User: What does the starting design look like, and how does it sit on its target?

Model: Which sequences are we discussing?

User: The target is the acetyltransferase YpeA: MSKEYTIRVMTLEDYDEVYALWMGIHGFGIRSIDDSKEGVERFLKRNPTTSMVAVADGKIVGAILCGHDGRRGCLYHVCVHEDYRKNGIGKAMAVACMRALQKEKINKVSLIAFKSNELGNHFWKDAGWCFREDLNYYDFTLNEANITRFNQ

The starting design is a 71-residue minibinder: RELFFDDENDILWRMLLKLFEELAERAAEDGDDGGLVIRIIDVDDDGDVDVLTFYLRFDGGDITILRRRRR

Predicted starting complex, target first:
Amino acid sequence: MSKEYTIRVMTLEDYDEVYALWMGIHGFGIRSIDDSKEGVERFLKRNPTTSMVAVADGKIVGAILCGHDGRRGCLYHVCVHEDYRKNGIGKAMAVACMRALQKEKINKVSLIAFKSNELGNHFWKDAGWCFREDLNYYDFTLNEANITRFNQ
Amino acid sequence: RELFFDDENDILWRMLLKLFEELAERAAEDGDDGGLVIRIIDVDDDGDVDVLTFYLRFDGGDITILRRRRR
């Protein structure tokens, strides 16, 4: 295992490797339109400086999609390769995303995690993120062709 | 020791310090006397590259941080 990691801004050139990382994680949800190369390109064009990858041993071992709407930031698809966990990579990437958001004058960032994702929820609480029991989350599907499939 | 920070009360700086303290504690509990190097590459509005490098040495319990700016 490498004793060195580099965290840097994700660009579209990273897409194929990041997609492969996503597909290697059991239970990870992939949306057919949003997570297509075109969908990620659209996201990265709107948010060119806030998504991050972690590189170790010459390959991408972690990724976070991060963006904002000019008011609030959000993290998506936070992941670290199984063999590279427990070395602080996920938390360090999140901090890098948060710093990038600060530079764009964003004062708050959030994320949404499944209640059943015990490891992920423990991770965020341990990183000092605030669990909000006082809010409801509602979404509405605008395009039914954007199908979510979960990795086996 | 090479510590470079704009504001010691910066919430993100404190999160990074806590992260590294926890990594060092785990390494000590496991008897790991190695280290870890983490680089975070930050590019400002002018295209200048600012590299924040953390050198964690578990053997001495020290955390050494070096910030380097590249162009």
């Amino acid at each position: 295992m490498s004793k060195e990691y580099t965290i840097r801004v994700m660009t579209l050139e990273d897409y194929d490797e990041v997609y492969a990382l996503w597909m290697g994680i059991h239970g990870f949800g992939i949306r057919s339109i949003d997570d297509s190369k075109e969908g990620v390109e659209r996201f990265l064009k709107r948010n060119p400086t806030t998504s991050m990858v972690a590189v170790a041993d010459g390959k991408i071992v972690g990724a976070i999609l991060c963006g904002h709407d000019g008011r609030r930031g959000c993290l998506y698809h936070v992941c670290v390769h199984e063999d590279y966990r427990k070395n602080g990579i996920g938390k360090a990437m999140a901090v890098a995303c948060m710093r990038a958001l600060q530079k764009e004058k964003i004062n708050k960032v959030s994320l949404i995690a499944f209640k059943s994702n015990e490891l992920g929820n423990h991770f965020w609480k341990d990183a000092g993120w605030c669990f909000r029991e006082d809010l409801n989350y509602y979404d509405f599907t605008l395009n039914e062709a954007n199908i979510t499939r979960f990795n086996q | 020791r090479e510590l470079f920070f704009d504001d010691e009360n910066d919430i993100l700086w404190r999160m990074l310090l806590k992260l590294f303290e926890e990594l060092a504690e785990r390494a000590a509990e496991d008897g790991d006397d190695g280290g870890l190097v983490i680089r975070i590459i930050d590019v400002d509005d002018d295209g200048d590259v600012d590299v924040l490098t953390f050198y964690l040495r578990f053997d001495g319990g020290d955390i050494t941080i070096l910030r380097r700016r590249r162009r």

Model: The binder's first strand pairs with the target backbone from Lys3 to Ile7. Its first helix lies against target residues from Asn87 to Gln102, most of them in a helix. All structures and outcomes here are computed, with each effect judged by comparing predicted interfaces, and none is measured.

User: What happens if the binder takes Glu22 to Tyr, Arg26 to Trp and Ile38 to Asn?

Model: Glu22 forms a salt bridge with target Lys91, while Arg26 grazes Lys86 and Ile38 grazes Tyr5 and Ile7. The mutant ranks far worse, with no reliable placement on the target. Any of the substitutions could be responsible.

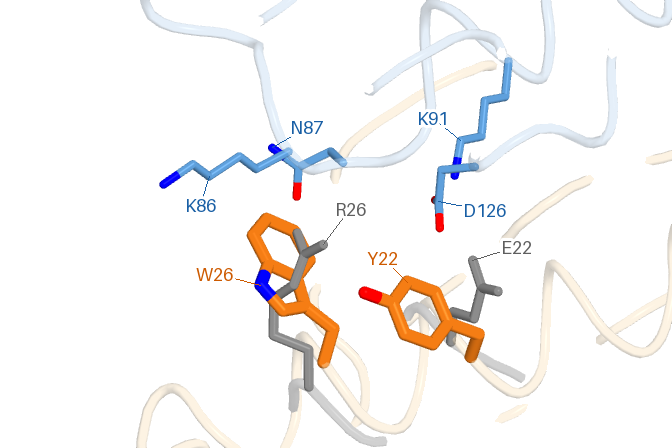
Glu22 to Tyr and Arg26 to Trp near target Lys86, Lys91 and Asp126, with old side chains gray, new ones orange and target residues blue. Only one of the repeated predictions is pictured each time, with dashes for its possible hydrogen bonds; the text follows the consensus of the predictions, so the two can differ.

User: And Val43 to Pro?

Model: Val43, at the strand's end, hydrogen bonds through its backbone to target Lys103. Predicted binding is stronger, making this the best design so far. Proline keeps the bond, and its ring may hold the backbone in a suitable shape.

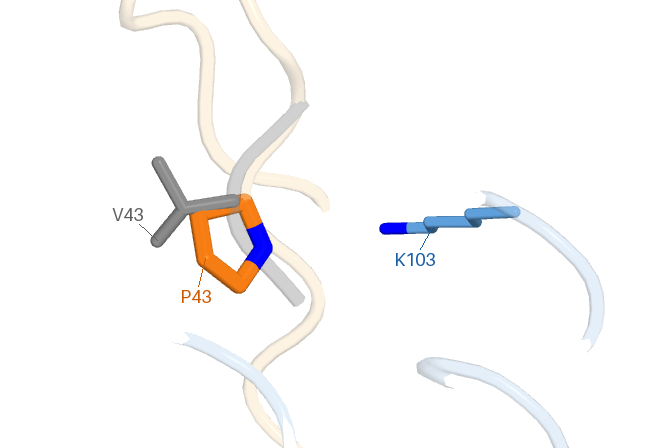
Val43 to Pro beside target Lys103.

User: What about Arg39 to Ala?

Model: Arg39 pairs its backbone with target Tyr5 and Ile7, rests on Thr6 and forms a salt bridge with Glu4. Computed binding goes down sharply, and no convincing complex emerges. Alanine can still make backbone bonds, so the loss probably lies in arginine's charge, reach or strand preference.

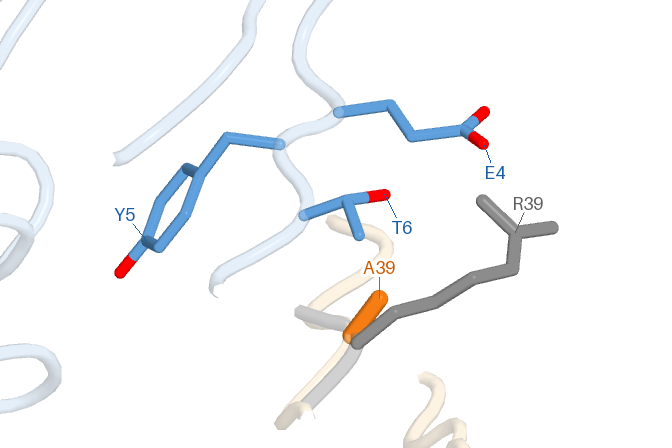
Arg39 to Ala near target Glu4, Tyr5 and Thr6.

User: Suppose Leu12 to Asn, Leu36 to Asn and Arg39 to Phe come together?

Model: Leu12 lies against target Met98, Arg99 and Gln102, Leu36 against Lys3, Tyr5 and Asn87, and Arg39 bridges to Glu4. This is expected to be a much weaker binder, and its position is uncertain. Losing arginine might suffice, though two hydrophobic contacts also turn polar.

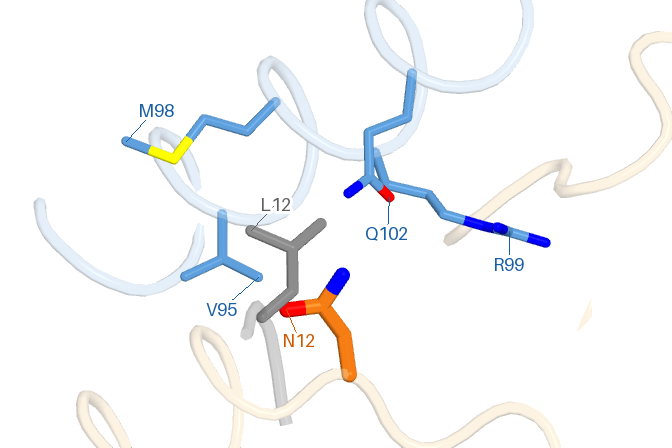
Leu12 to Asn near target Met98, Arg99 and Gln102.

User: How about Lys18 to Arg, Ile41 to Glu and Asp45 to Pro?

Model: Lys18 hydrogen bonds to the backbone of target Asp126. Ile41 touches Thr6 and Arg8 and pairs with Ile7, while Asp45 has no lasting contact. The modelled interaction gets much stronger, and this becomes the best design so far. Glu41 keeps those contacts, Pro43 now reaches Val9, and neither Arg18 nor Pro45 steadily touches the target. An acid may suit neighbouring Arg8, but no substitution can be credited alone.

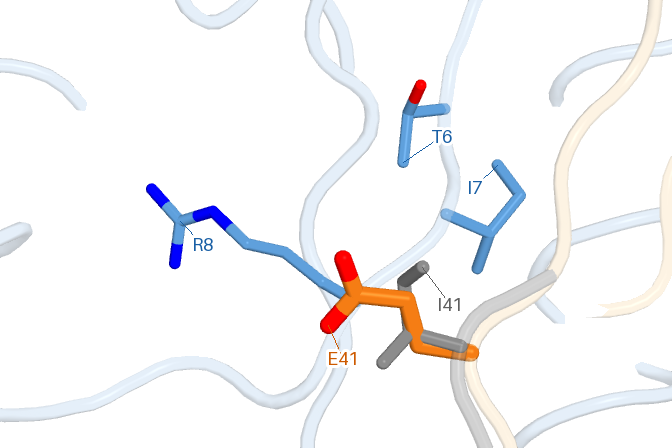
Ile41 to Glu beside target Thr6, Ile7 and Arg8.

User: What does Leu23 to Ile do?

Model: Leu23 rests on target Asn87. The mutant ranks about the same and is not kept. Ile23 also touches Gly88, but the binder loses its Glu22 salt bridge and contacts with Met98 and Gln102. These changes may offset each other or matter little.

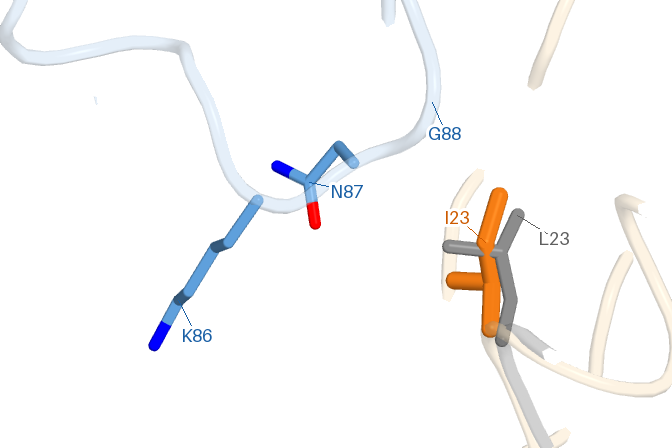
Leu23 to Ile near target Lys86, Asn87 and Gly88.

User: And Leu12 to Glu, Leu23 to Phe and Arg39 to Tyr?

Model: Leu12 sits on the target helix around Met98, Leu23 meets Asn87, and Arg39 bridges to Glu4. Predicted binding is far weaker, without a dependable pose. This again fits a need for Arg39, although the other substitutions may contribute.

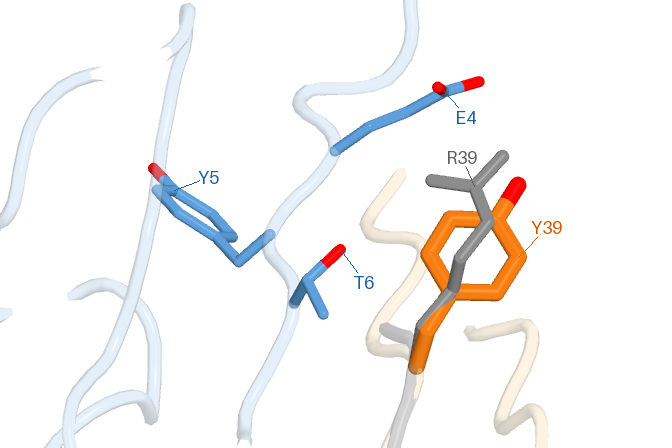
Arg39 to Tyr near target Glu4, Tyr5 and Thr6.

User: What about Asn9 to Asp?

Model: Asn9 is in a binder loop with no persistent target contact. Computed binding is essentially unchanged, so Asn9 stays. Aspartate makes no steady contact either, which probably explains the indifference.

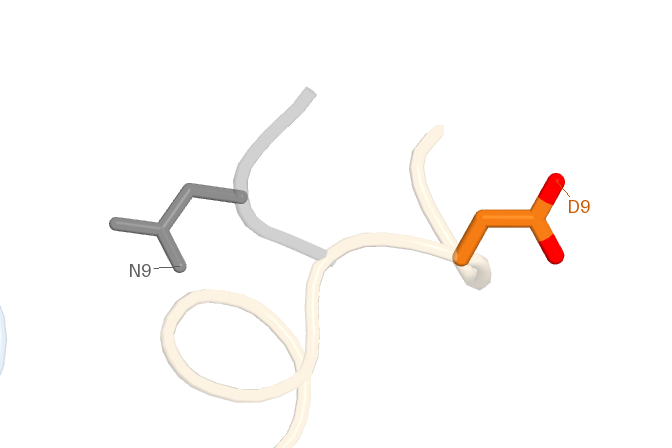
Asn9 to Asp, with no target residue close enough to show.

User: What if we make Glu41 to Lys, Asp42 to Phe and Pro43 to Glu?

Model: Glu41 touches target Thr6 and Arg8, Asp42 forms salt bridges with Arg99 and Lys103, and Pro43 meets Val9 and Lys103. The mutant ranks far worse. Lys41 keeps its backbone pairing but leaves Arg8, Phe42 lies against Ala96 without the salt bridges, and Glu43 only brushes Arg8. The strand's end likely no longer complements this positive patch.

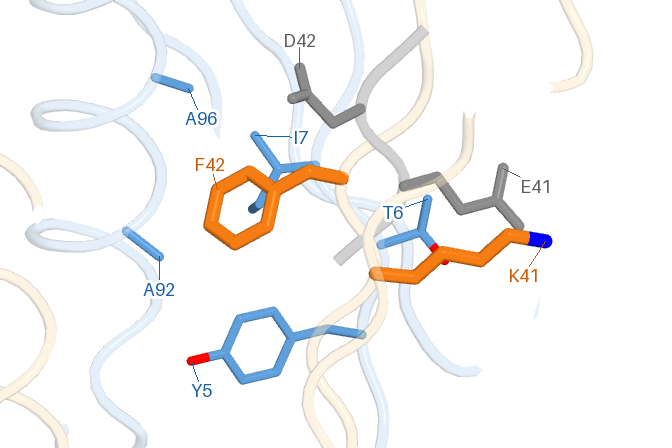
Glu41 to Lys and Asp42 to Phe near target Thr6, Ile7 and Ala96.

User: And Phe5 to Tyr, Glu22 to Ser and Glu41 to Asp?

Model: Phe5 has no steady contact, Glu22 bridges to target Lys91, and Glu41 lies across Thr6 and Arg8. The modelled interaction gets weaker. Tyr5 and Ser22 of the binder make no lasting contacts, Asp41 loses Thr6, and Pro43 loses Val9. Aspartate's shorter reach could matter, but it is not isolated here.

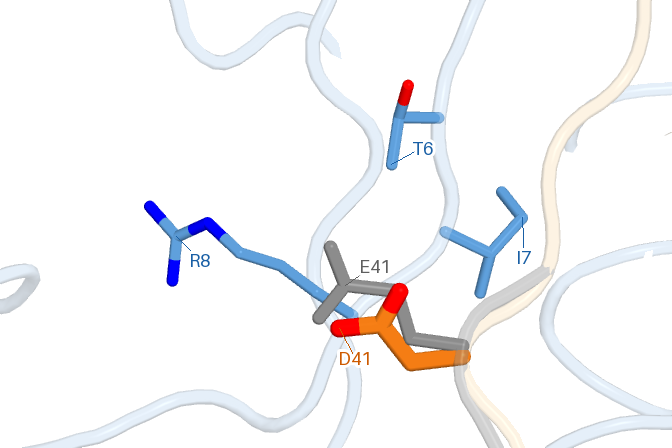
Glu41 to Asp beside target Thr6, Ile7 and Arg8.

User: How do Asn9 to Gln, Met15 to Tyr and Leu36 to His fare?

Model: Asn9 is free of the target, Met15 touches Val95 and Met98, and Leu36 touches Lys3, Tyr5 and Asn87. Computed binding goes down a long way. Tyr15 adds Ala127 and Arg39 settles against Glu4, but His36 loses target Tyr5. The more polar histidine may suit that spot poorly.

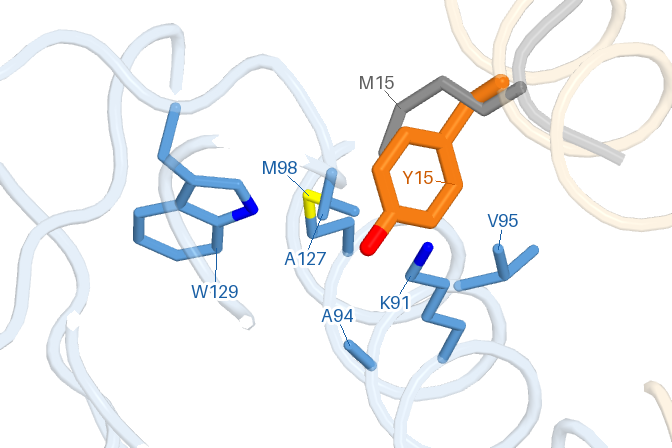
Met15 to Tyr near target Val95, Met98 and Ala127.

User: What about Val37 to Gln, Ile40 to Lys and Asp42 to Trp?

Model: Val37 pairs with target Lys3 and Tyr5 and touches Glu4, Ile40 rests on Ile7, and Asp42 holds its salt bridges. The mutant ranks far worse and has no trustworthy pose. Putting a charge against hydrophobic Ile7 and removing the acid are both plausible causes.

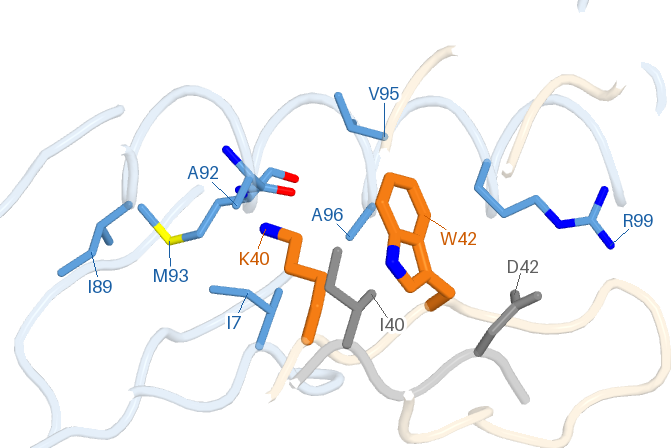
Ile40 to Lys and Asp42 to Trp near target Ile7, Ala96 and Arg99.

User: And Leu36 to Asn, Ile40 to Leu and Asp42 to Gln?

Model: Leu36 covers target Lys3, Tyr5 and Asn87, Ile40 meets Ile7, and Asp42 bridges to Arg99 and Lys103. Predicted binding is much weaker. Leu40 still meets Ile7, but Asn36 and Gln42 make only glancing contacts, and Pro43 loses its hydrogen bond. Neutral glutamine cannot form salt bridges, so both ends of the strand probably loosen.

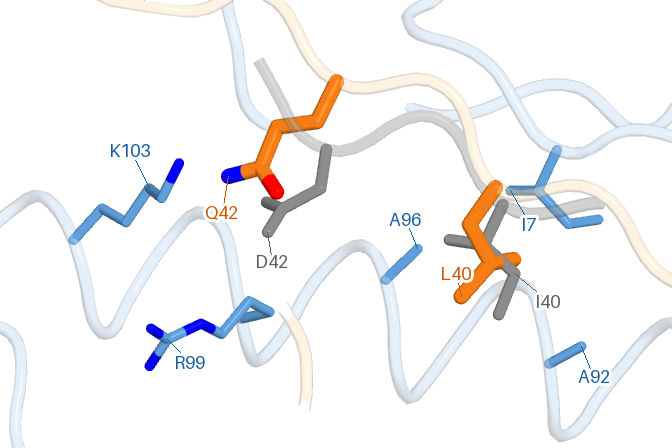
Asp42 to Gln and Ile40 to Leu near target Ile7, Arg99 and Lys103.

User: What happens with Phe5 to Glu, Met15 to Tyr and Leu23 to Val?

Model: Phe5 lacks a steady partner, Met15 lies on target Val95 and Met98, and Leu23 on Asn87. The modelled interaction holds about level, and the mutant is set aside. Tyr15 trades Met98 for Ala127, hydrogen bonding to its backbone, and Val23 keeps Asn87. Binder Trp13 and Phe20 gain contacts, while Glu22, Arg26 and Leu36 lose some. Tyr15 can thus be tolerated, which makes His36 the likelier cause of the earlier drop.

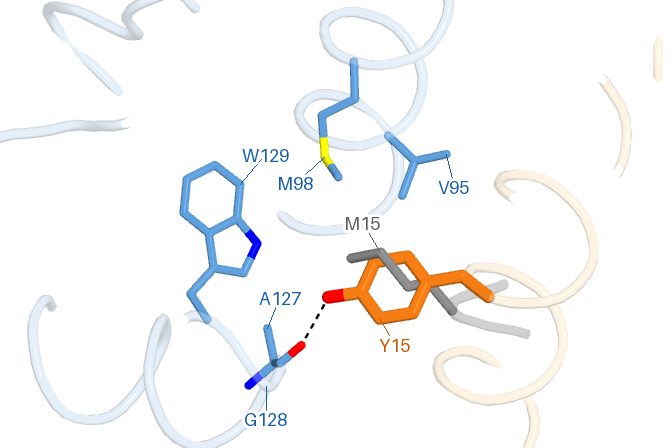
Met15 to Tyr near target Val95, Met98 and Ala127.

User: And Gly35 to Gln?

Model: Gly35 only skims target Lys3. The ranking hardly moves, so Gly35 remains. Gln35 adds backbone pairing with Lys3 while Pro43 loses Val9, perhaps an even trade between the strand's ends.

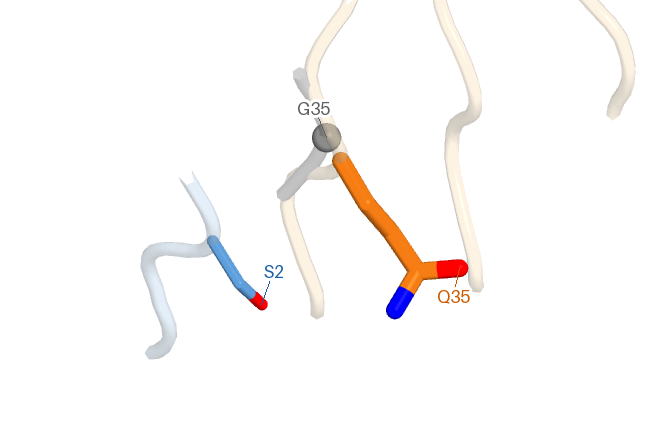
Gly35 to Gln near target Ser2.

User: What about Met15 to Phe, Glu22 to Ser and Ile38 to Asn?

Model: Met15 touches target Val95 and Met98, Glu22 bridges to Lys91, and Ile38 rests on Tyr5. A far weaker binder is expected, with no clear placement. Both mutants carrying Asn38 lose their pose, hinting that this strand position needs a hydrophobic residue, though neither isolates it.

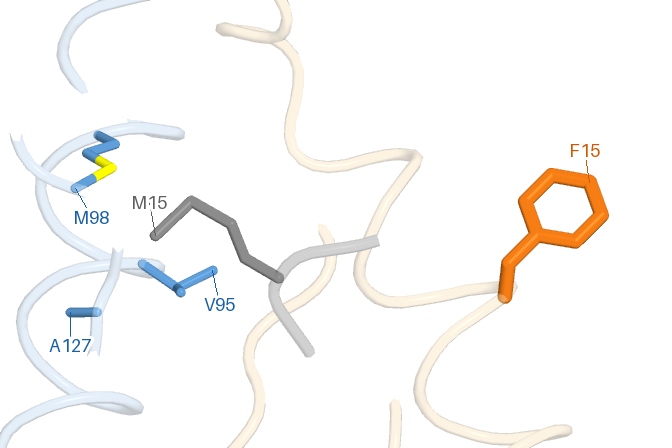
Met15 to Phe near target Val95, Met98 and Ala127.

User: How about Leu19 to Ile, Leu23 to Val and Asp33 to Asn?

Model: Leu19 touches target Gly88 and Lys91, Leu23 touches Asn87, and Asp33 has no regular contact. Computed binding goes up, giving a new best design so far. Ile19 keeps Lys91, Val23 keeps Asn87, and binder Leu16 and Phe20 now reach Ala92. Contacts with Gly88, Gln102 and Lys86 go, as does the Glu22 salt bridge. The helix may seat better, though Val23 also appeared in a mutant with no gain.

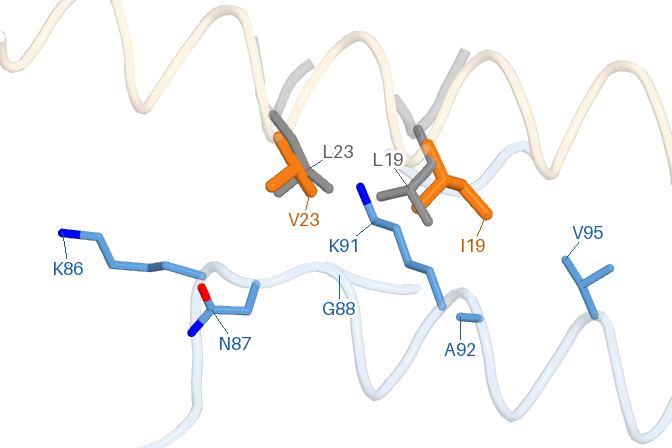
Leu19 to Ile and Leu23 to Val near target Asn87, Lys91 and Ala92.

User: And Arg70 to Ile?

Model: Arg70, in the binder's third strand, has no steady target contact. The mutant ranks far worse and cannot be placed reliably. Contacts do not explain this, although an effect on the binder's own fold is possible.

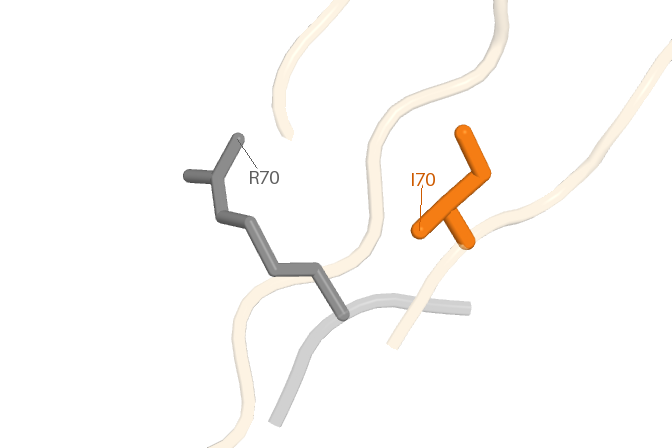
Arg70 to Ile, with no target residue close enough to show.

User: Which design comes out best overall?

Model: The one carrying Arg18, Ile19, Val23, Asn33, Glu41, Pro43 and Pro45. It ranks far better than the start and has a confidently predicted interface: RELFFDDENDILWRMLLRIFEEVAERAAEDGDNGGLVIRIEDPDPDGDVDVLTFYLRFDGGDITILRRRRR

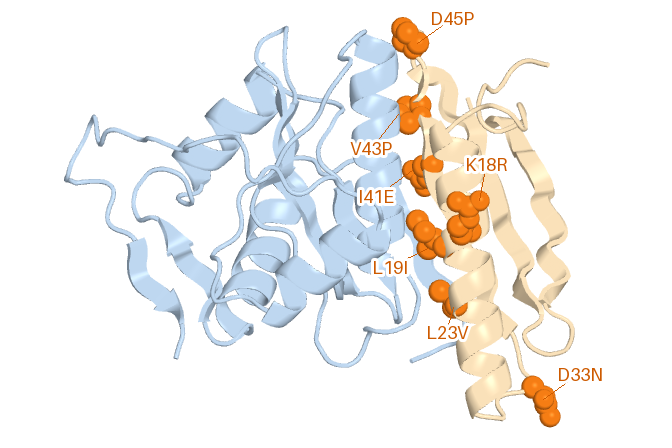
The final complex, with the target pale blue, the binder pale orange and the changed side chains as orange spheres.

User: So what does this target want from a binder?

Model: The predictions favor a strand whose positions 37, 39 and 41 pair with the target backbone from Lys3 to Ile7. Along it they favor Arg39 opposite target Glu4, Asp42 by Arg99 and Lys103, Pro43 at the end, and probably glutamate at 41 beside Arg8. Hydrophobic side chains appear to suit positions 36, 38 and 40, against target Tyr5 and Ile7.

On the binder's helix, they favor largely hydrophobic residues at 12, 15, 16, 19, 20 and 23, covering the target from Asn87 to Arg99. The Glu22 salt bridge appears dispensable.

The predictions argue against replacing Arg39, removing the acid at 42, putting polar residues at 12, 36, 38 or 40, and swapping Arg70 for isoleucine. Only the preferences at 39, 43 and 70 rest on single substitutions, so the rest are less certain.